Side-chain requirements of a minibinder against Streptomyces wuyuanensis RimI

A lone tryptophan stood out among the alanines, arginines and leucines of the site studied here, a surface of helices, strands and loops on the ribosomal protein S18 acetylase RimI from Streptomyces wuyuanensis. The binder was a 67-residue miniprotein.

Target sequence: MSDLRTRAAGPADLDAVLAFWKTAAEGTSISDDRDGVERLVARDPAALILAERDGALVGTVIAGFDGWRCHLYRLAVRPDHRRQGIAGALLRAAEERFLRLGGRRGDAMVLDRNESAHPAWRAAGYAPEPQWSRWVKPLA

Starting binder: SDVFDLNQPWTPEEVALFEQLQRERLGSEEAYQRFLAGLERGDPAAREIMYDIINDFIDEAWERRNQ

Co-folded model of the target and the binder:
Amino acid sequence: MSDLRTRAAGPADLDAVLAFWKTAAEGTSISDDRDGVERLVARDPAALILAERDGALVGTVIAGFDGWRCHLYRLAVRPDHRRQGIAGALLRAAEERFLRLGGRRGDAMVLDRNESAHPAWRAAGYAPEPQWSRWVKPLA
Amino acid sequence: SDVFDLNQPWTPEEVALFEQLQRERLGSEEAYQRFLAGLERGDPAAREIMYDIINDFIDEAWERRNQ
Repeated sequence: MSDLRTRAAGPADLDAVLAFWKTAAEGTSISDDRDGVERLVARDPAALILAERDGALVGTVIAGFDGWRCHLYRLAVRPDHRRQGIAGALLRAAEERFLRLGGRRGDAMVLDRNESAHPAWRAAGYAPEPQWSRWVKPLA
Repeated sequence: SDVFDLNQPWTPEEVALFEQLQRERLGSEEAYQRFLAGLERGDPAAREIMYDIINDFIDEAWERRNQ
């Protein structure tokens, strides 16, 4: 039987995770900070959730919890003809984690090219908050 | 790429597909409004429906890319 499994990533998984995300970013300028992901996993061993099938990485989500707020990043999947429910399994694992940690509300970091571009998040009860904007300052 | 990053913008075709699958699963405006209310309350049953809709979308979008 083919088994879809979810588990927390460890440091040994990060090369595979970064390669997976690089595949998802083909044709974009998006890149990932390896040192940042290492620090994430070290600080919060359960935050980076992997989906695996037959020993192969088929999906990721970061279910970040800072002690107050719940944040989703890098919900990415590699589906195939077997229709294994990878995205749903990852999202369920992340939201169950948030609920166990006492989270009441999650948010997602998404590229904001178009307010209606992310209907899955909207159907899940997430909405853009256009009264807020993200202001950034490089610290290094 | 065979990897879908759900944090990236979707094409208009992908948005339309998701909305179609959502309507198909829920069936009526009344059912849709109940689903939305359930999500806002954190109803586990509503969350399971949401997971199913997302899975349907990803699977159908993948099939369309591989036709």

All structures were computed rather than measured, and every verdict on binding was a prediction drawn from a modelled interface. The starting design could not be placed on the target with confidence. Each candidate carried one mutation in the binder and was compared with the incumbent, the best design up to that point.

1. The first candidate changed phenylalanine 4 to isoleucine in the binder's N-terminal loop, where no contacts could yet be assigned. The mutation was predicted to strengthen binding and was carried forward. Ile4 lay against target Pro79 and formed a backbone hydrogen bond with Val77. Isoleucine favors an extended backbone, which may have helped the loop pair with this target strand.

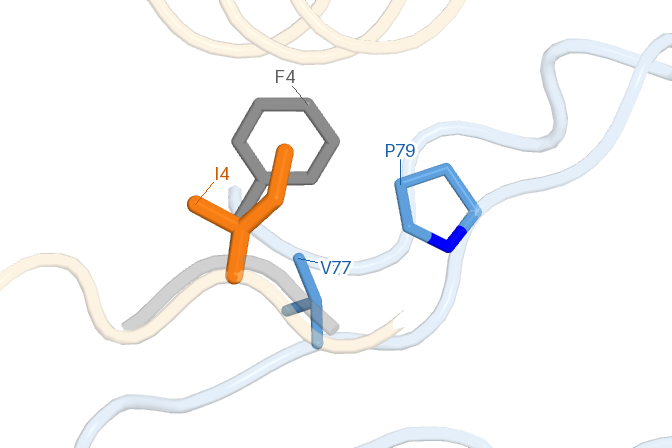
Phenylalanine 4 to isoleucine beside target Val77 and Pro79, with the old side chain gray, the new one orange and target residues blue. Here and below, any dashes link polar atoms that lie close in one sampled model; only those that persist from model to model count as bonds in the text.

2. Next door, valine 3 to phenylalanine replaced a side chain nestled among target Phe20, Thr23, Ala24 and Arg78. This candidate was a far poorer predicted binder and was discarded. The model no longer found a reliable placement, perhaps because a recess suited to valine could not hold an aromatic ring.

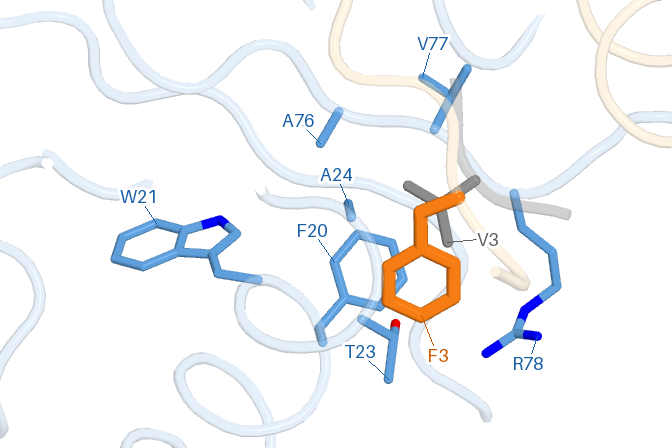
Valine 3 to phenylalanine, with target Phe20, Thr23, Ala24 and Arg78.

3. Leucine 6 to lysine altered a loop residue that touched target Leu75 and Val77 and hydrogen-bonded through its backbone to Leu75 and Trp121. The predicted loss was large, so leucine stayed. No dependable complex emerged, plausibly because a charged amine is costly to bury among nonpolar groups.

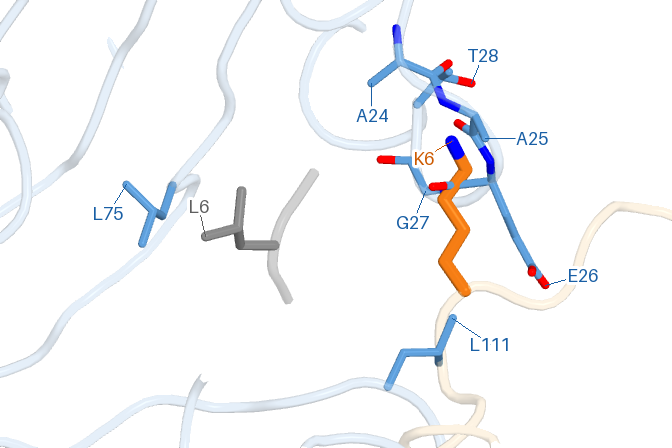
Leucine 6 to lysine, overlaid on the earlier pose, with target residues including Ala24, Leu75 and Leu111.

4. In the third helix, glutamate 63 to arginine reversed the charge of a residue that only grazed target His81 and Arg83. Predicted binding was essentially unchanged, and the incumbent stood. Arg63 sat near the like charge of target Arg83, but the glutamate had apparently offered little to lose in this pose.

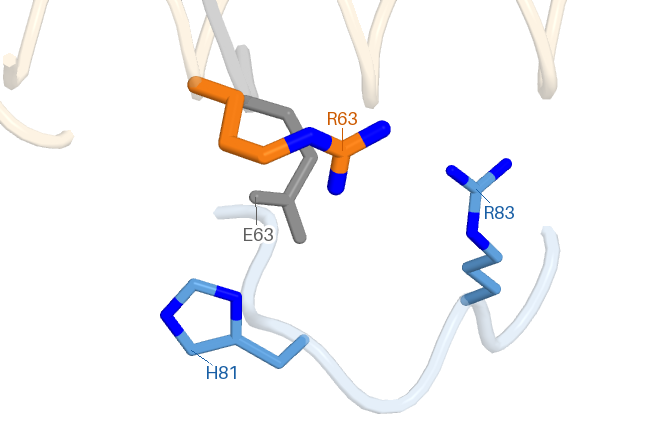
Glutamate 63 to arginine, with target His81 and Arg83.

5. Glutamine 8 to arginine replaced a loop residue that hydrogen-bonded to the backbone of target Glu26. The mutation was expected to hurt and was not kept. The binder's position became uncertain, and the longer, charged side chain may have been unable to reproduce the amide's bond.

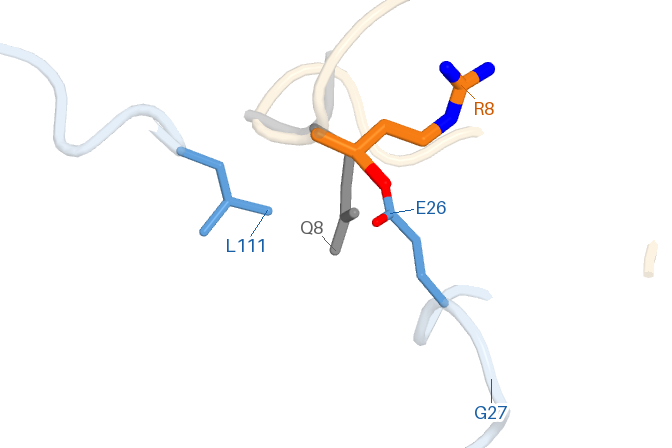
Glutamine 8 to arginine, with target Glu26, Gly27 and Leu111.

6. Tyrosine 51 to histidine concerned a ring on the third helix that rested on target Gly88, Leu91 and Arg92 and hydrogen-bonded to Glu95. By the model, the candidate was much less likely to bind, and it was dropped. It had no trustworthy placement. Histidine can form hydrogen bonds, but was probably too short to cover this helix and still reach the glutamate.

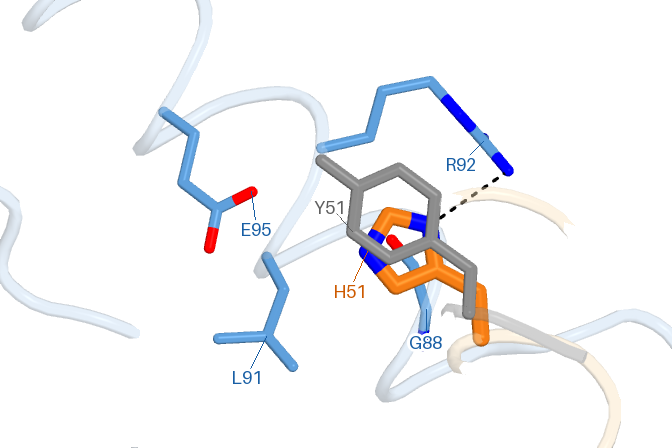
Tyrosine 51 to histidine, with target Gly88, Leu91, Arg92 and Glu95.

7. One turn further along, isoleucine 54 to phenylalanine enlarged a side chain that touched target Leu91 and Ala124. A predicted gain made this candidate the incumbent. The ring kept both partners and added Ala87, Gly88 and Ala120, apparently filling space left by these small target residues. Elsewhere, binder Trp10 and Phe57 gained contact with target Pro119, while binder Asn7 lost a hydrogen bond to target Leu75.

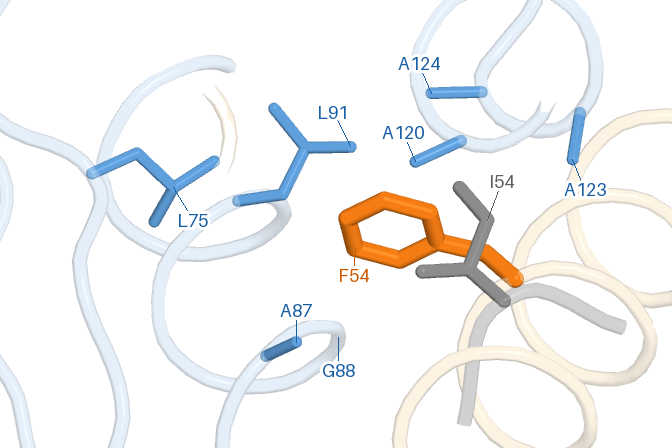
Isoleucine 54 to phenylalanine, with target Ala87, Gly88, Leu91, Ala120 and Ala124.

8. Phenylalanine 54 to valine shrank the side chain that now spanned target Ala87, Gly88, Leu91, Ala120 and Ala124. This was predicted to weaken binding, and phenylalanine was retained. Valine reached only Leu91, Ala123 and Ala124, and binder Ile58 lost touch with target Ala87. Both aliphatic residues thus seemed too small for the hollow.

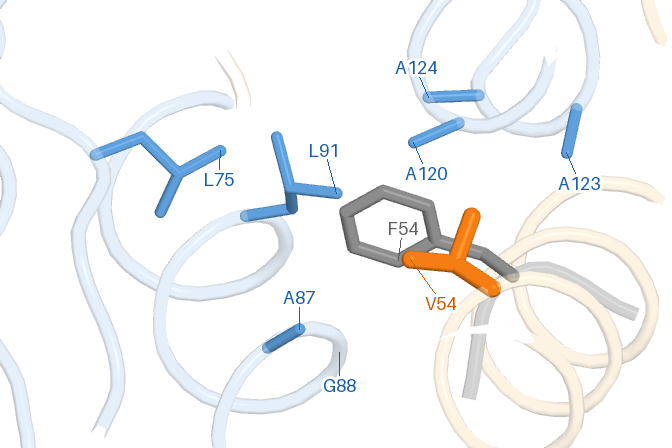
Phenylalanine 54 to valine, with target Ala87, Leu91, Ala120, Ala123 and Ala124.

9. Leucine 39 to isoleucine fell in the binder's second helix, at a position with no persistent target contact. The candidate was a much poorer predicted binder and was set aside. It could not be placed reliably, which the contacts did not explain. Branching close to the backbone might have disturbed the binder's own fold.

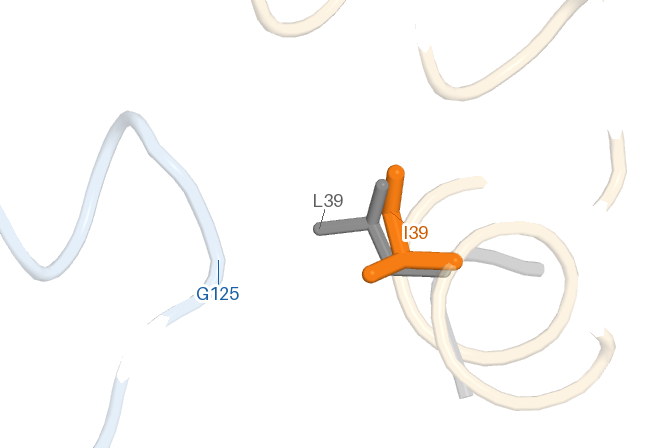
Leucine 39 to isoleucine, with target Gly125.

10. Phenylalanine 57 to glutamate exchanged a ring on the third helix that lay over target Pro119 and Ala120. The model predicted a steep loss, and the incumbent remained. No clear binding arrangement survived, presumably because a carboxylate neither covered this nonpolar patch nor found a compensating charge there.

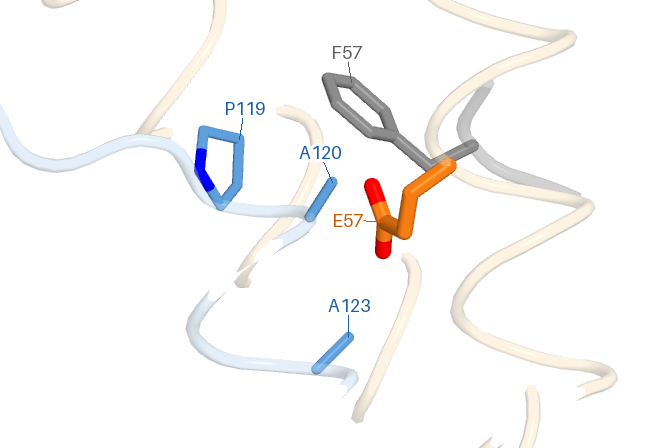
Phenylalanine 57 to glutamate, with target Pro119, Ala120 and Ala123.

11. Tyrosine 51 to phenylalanine removed only the hydroxyl from a residue that touched target Leu91 and Arg92 and hydrogen-bonded to Glu95. It was predicted to weaken binding greatly and was rejected. The complex became uncertain even with the ring preserved, which pointed to the hydroxyl's bond with Glu95 as an anchor.

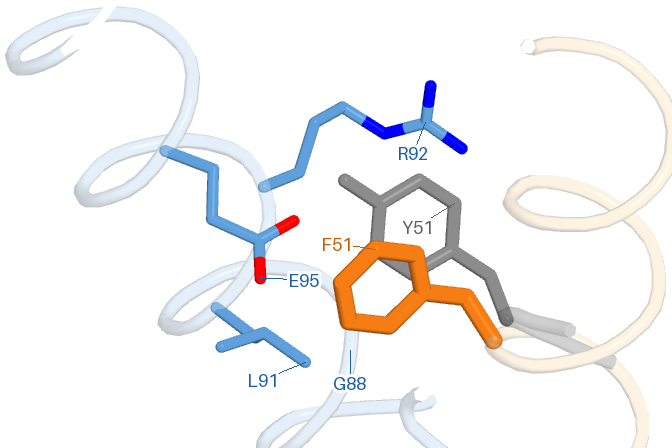
Tyrosine 51 to phenylalanine, overlaid on the earlier pose, with target Gly88, Leu91, Arg92 and Glu95.

12. Aspartate 59 to glutamate lengthened an acidic residue of the third helix that lay against target Arg83. The predicted loss was severe, and aspartate stayed. The model could not settle on a placement. Since the charge was unchanged, the extra methylene may have fitted poorly, although the contacts gave no firm explanation.

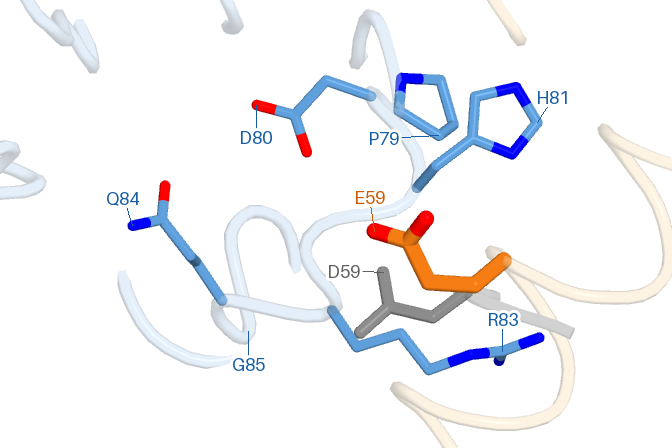
Aspartate 59 to glutamate, with the target loop from Pro79 to Gly85, including Arg83.

13. Tryptophan 10 to leucine replaced a loop residue spread across target His118, Pro119 and Ala120. The mutation was expected to hurt considerably and went no further. A well-defined complex was lost, suggesting that leucine, although nonpolar, could not substitute for the broad, flat indole.

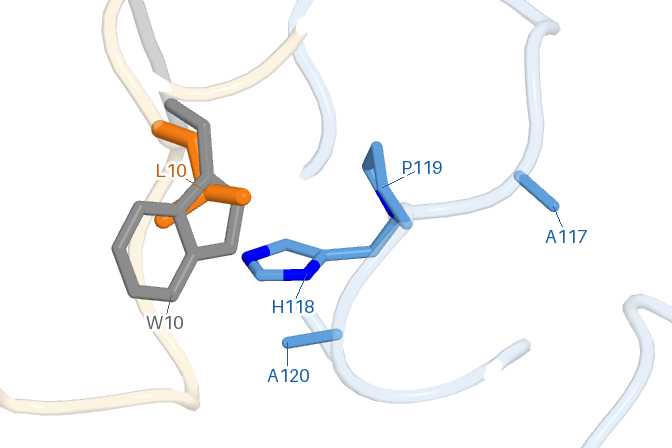
Tryptophan 10 to leucine, with target Ala117, His118, Pro119 and Ala120.

14. Near the N-terminus, aspartate 2 to valine altered a residue that leaned on target Arg78 and formed a salt bridge with it. This candidate was far less likely to bind, by the model, and was abandoned. Its placement was unreliable, probably because valine could not supply the charge pairing that tethered the end of the chain.

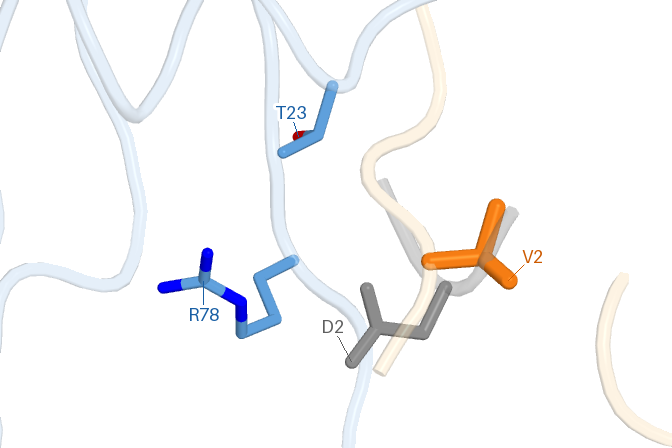
Aspartate 2 to valine, with target Thr23 and Arg78.

15. Glutamate 63 to glutamine neutralized a residue that, in the current incumbent, formed a salt bridge with target Arg83. Binding was predicted to weaken, so glutamate was kept. Gln63 merely brushed the arginine. The charge seemed to matter once the bridge existed, which could explain why reversing it had made little difference in the earlier pose.

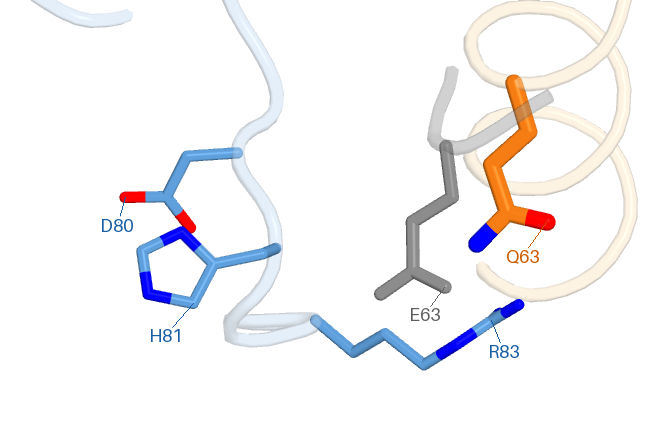
Glutamate 63 to glutamine, with target Asp80, His81 and Arg83.

16. In the first helix, phenylalanine 18 to glutamine put a polar side chain where a ring had touched target Pro119 and Ala123. The result was a far better predicted binder and a new incumbent. Gln18 kept the same partners, so its own contacts did not explain the gain. The slimmer side chain may have let the N-terminal loop resettle. Binder Asp5 now met target Ala76, and binder Asn7 lay against target Val110 and Leu111, although backbone hydrogen bonds to Leu111 and Trp121 were lost.

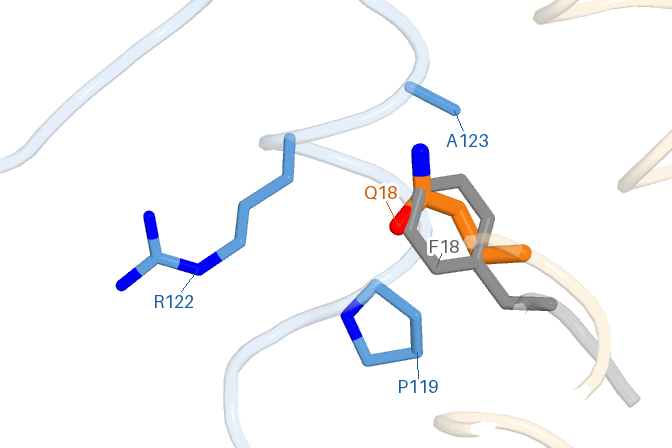
Phenylalanine 18 to glutamine, with target Pro119, Arg122 and Ala123.

17. Leucine 6 to methionine changed a residue that now touched target Leu75, Ala120 and Trp121 and paired its backbone with Leu75. The mutation was expected to help and was adopted. Met6 preserved these contacts, with small gains and losses elsewhere, leaving the cause unclear. Methionine is flexible like lysine but uncharged, and may have fitted this nonpolar pocket more closely than branched leucine.

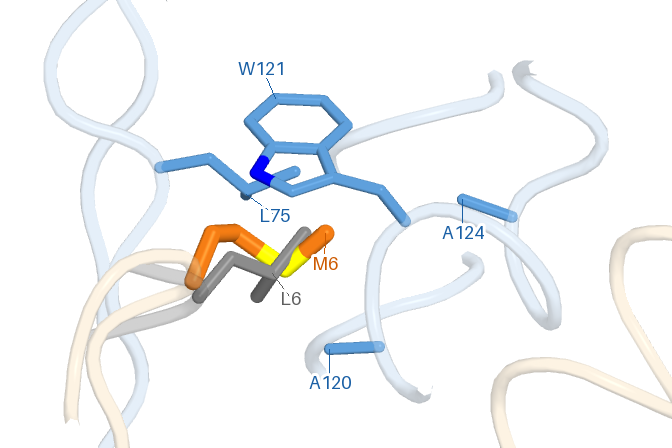
Leucine 6 to methionine, with target Leu75, Ala120, Trp121 and Ala124.

18. Tyrosine 51 to methionine replaced the ring that still touched target Leu91 and Arg92 and hydrogen-bonded to Glu95. A large predicted loss left the incumbent in place. The binder shifted, Met51 only skimmed target Ala123, and binder Asp2 and Val3 lost their contact with target Arg78. Like histidine and phenylalanine, methionine apparently failed to offer both a ring and a hydrogen bond donor of sufficient reach.

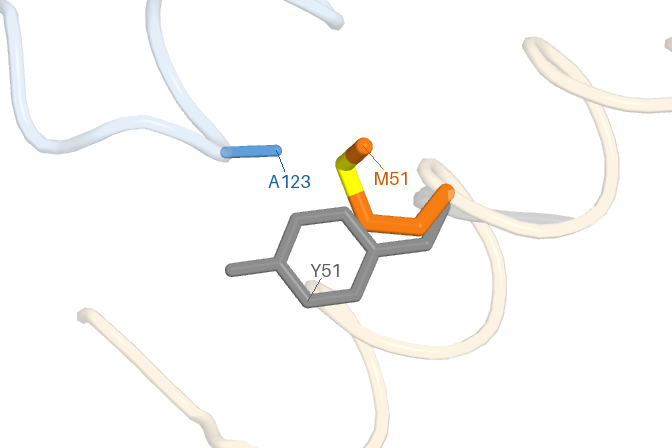
Tyrosine 51 to methionine, with the old binder overlaid on the new pose beside target Ala123.

The best design overall was candidate 17, which combined phenylalanine 4 to isoleucine, isoleucine 54 to phenylalanine, phenylalanine 18 to glutamine and leucine 6 to methionine. It was a far better predicted binder than the starting design, and its interface was modelled with confidence.

Final binder: SDVIDMNQPWTPEEVALQEQLQRERLGSEEAYQRFLAGLERGDPAAREIMYDIFNDFIDEAWERRNQ

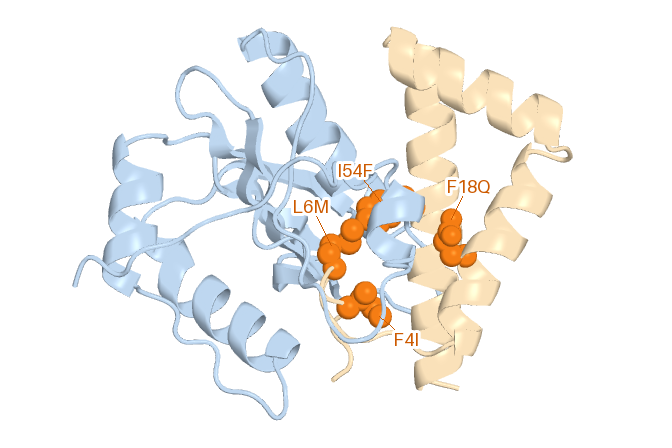
The final complex, with the target pale blue, the binder pale orange and side chains that differ from the start as orange spheres.

Taken together, the predictions favored an interface carried mainly by the binder's N-terminal loop and third helix. The loop paired its backbone with target Val77 and Leu75, and did best with isoleucine at position 4 and with methionine at position 6, against target Trp121. It also called for an acid at position 2 facing target Arg78, a compact nonpolar residue at position 3, and glutamine rather than arginine at position 8.

On the third helix, the predictions favored tyrosine at position 51 to reach target Glu95, and phenylalanine at position 54 to fill the hollow around target Ala87, Leu91 and Ala124. The target's Pro119 and Ala120 patch suited the aromatic rings of binder Trp10 and Phe57, whereas nearby position 18 did better with glutamine. Target Arg83 was best met by aspartate at position 59 and glutamate at position 63.

The predictions argued against charge at positions 6 and 57, a bulky ring at position 3, smaller side chains at positions 10 and 54, and removal of either the Tyr51 hydroxyl or the acids that formed salt bridges. Even conservative exchanges, at binder Asp59 and away from the interface at Leu39, carried large predicted losses.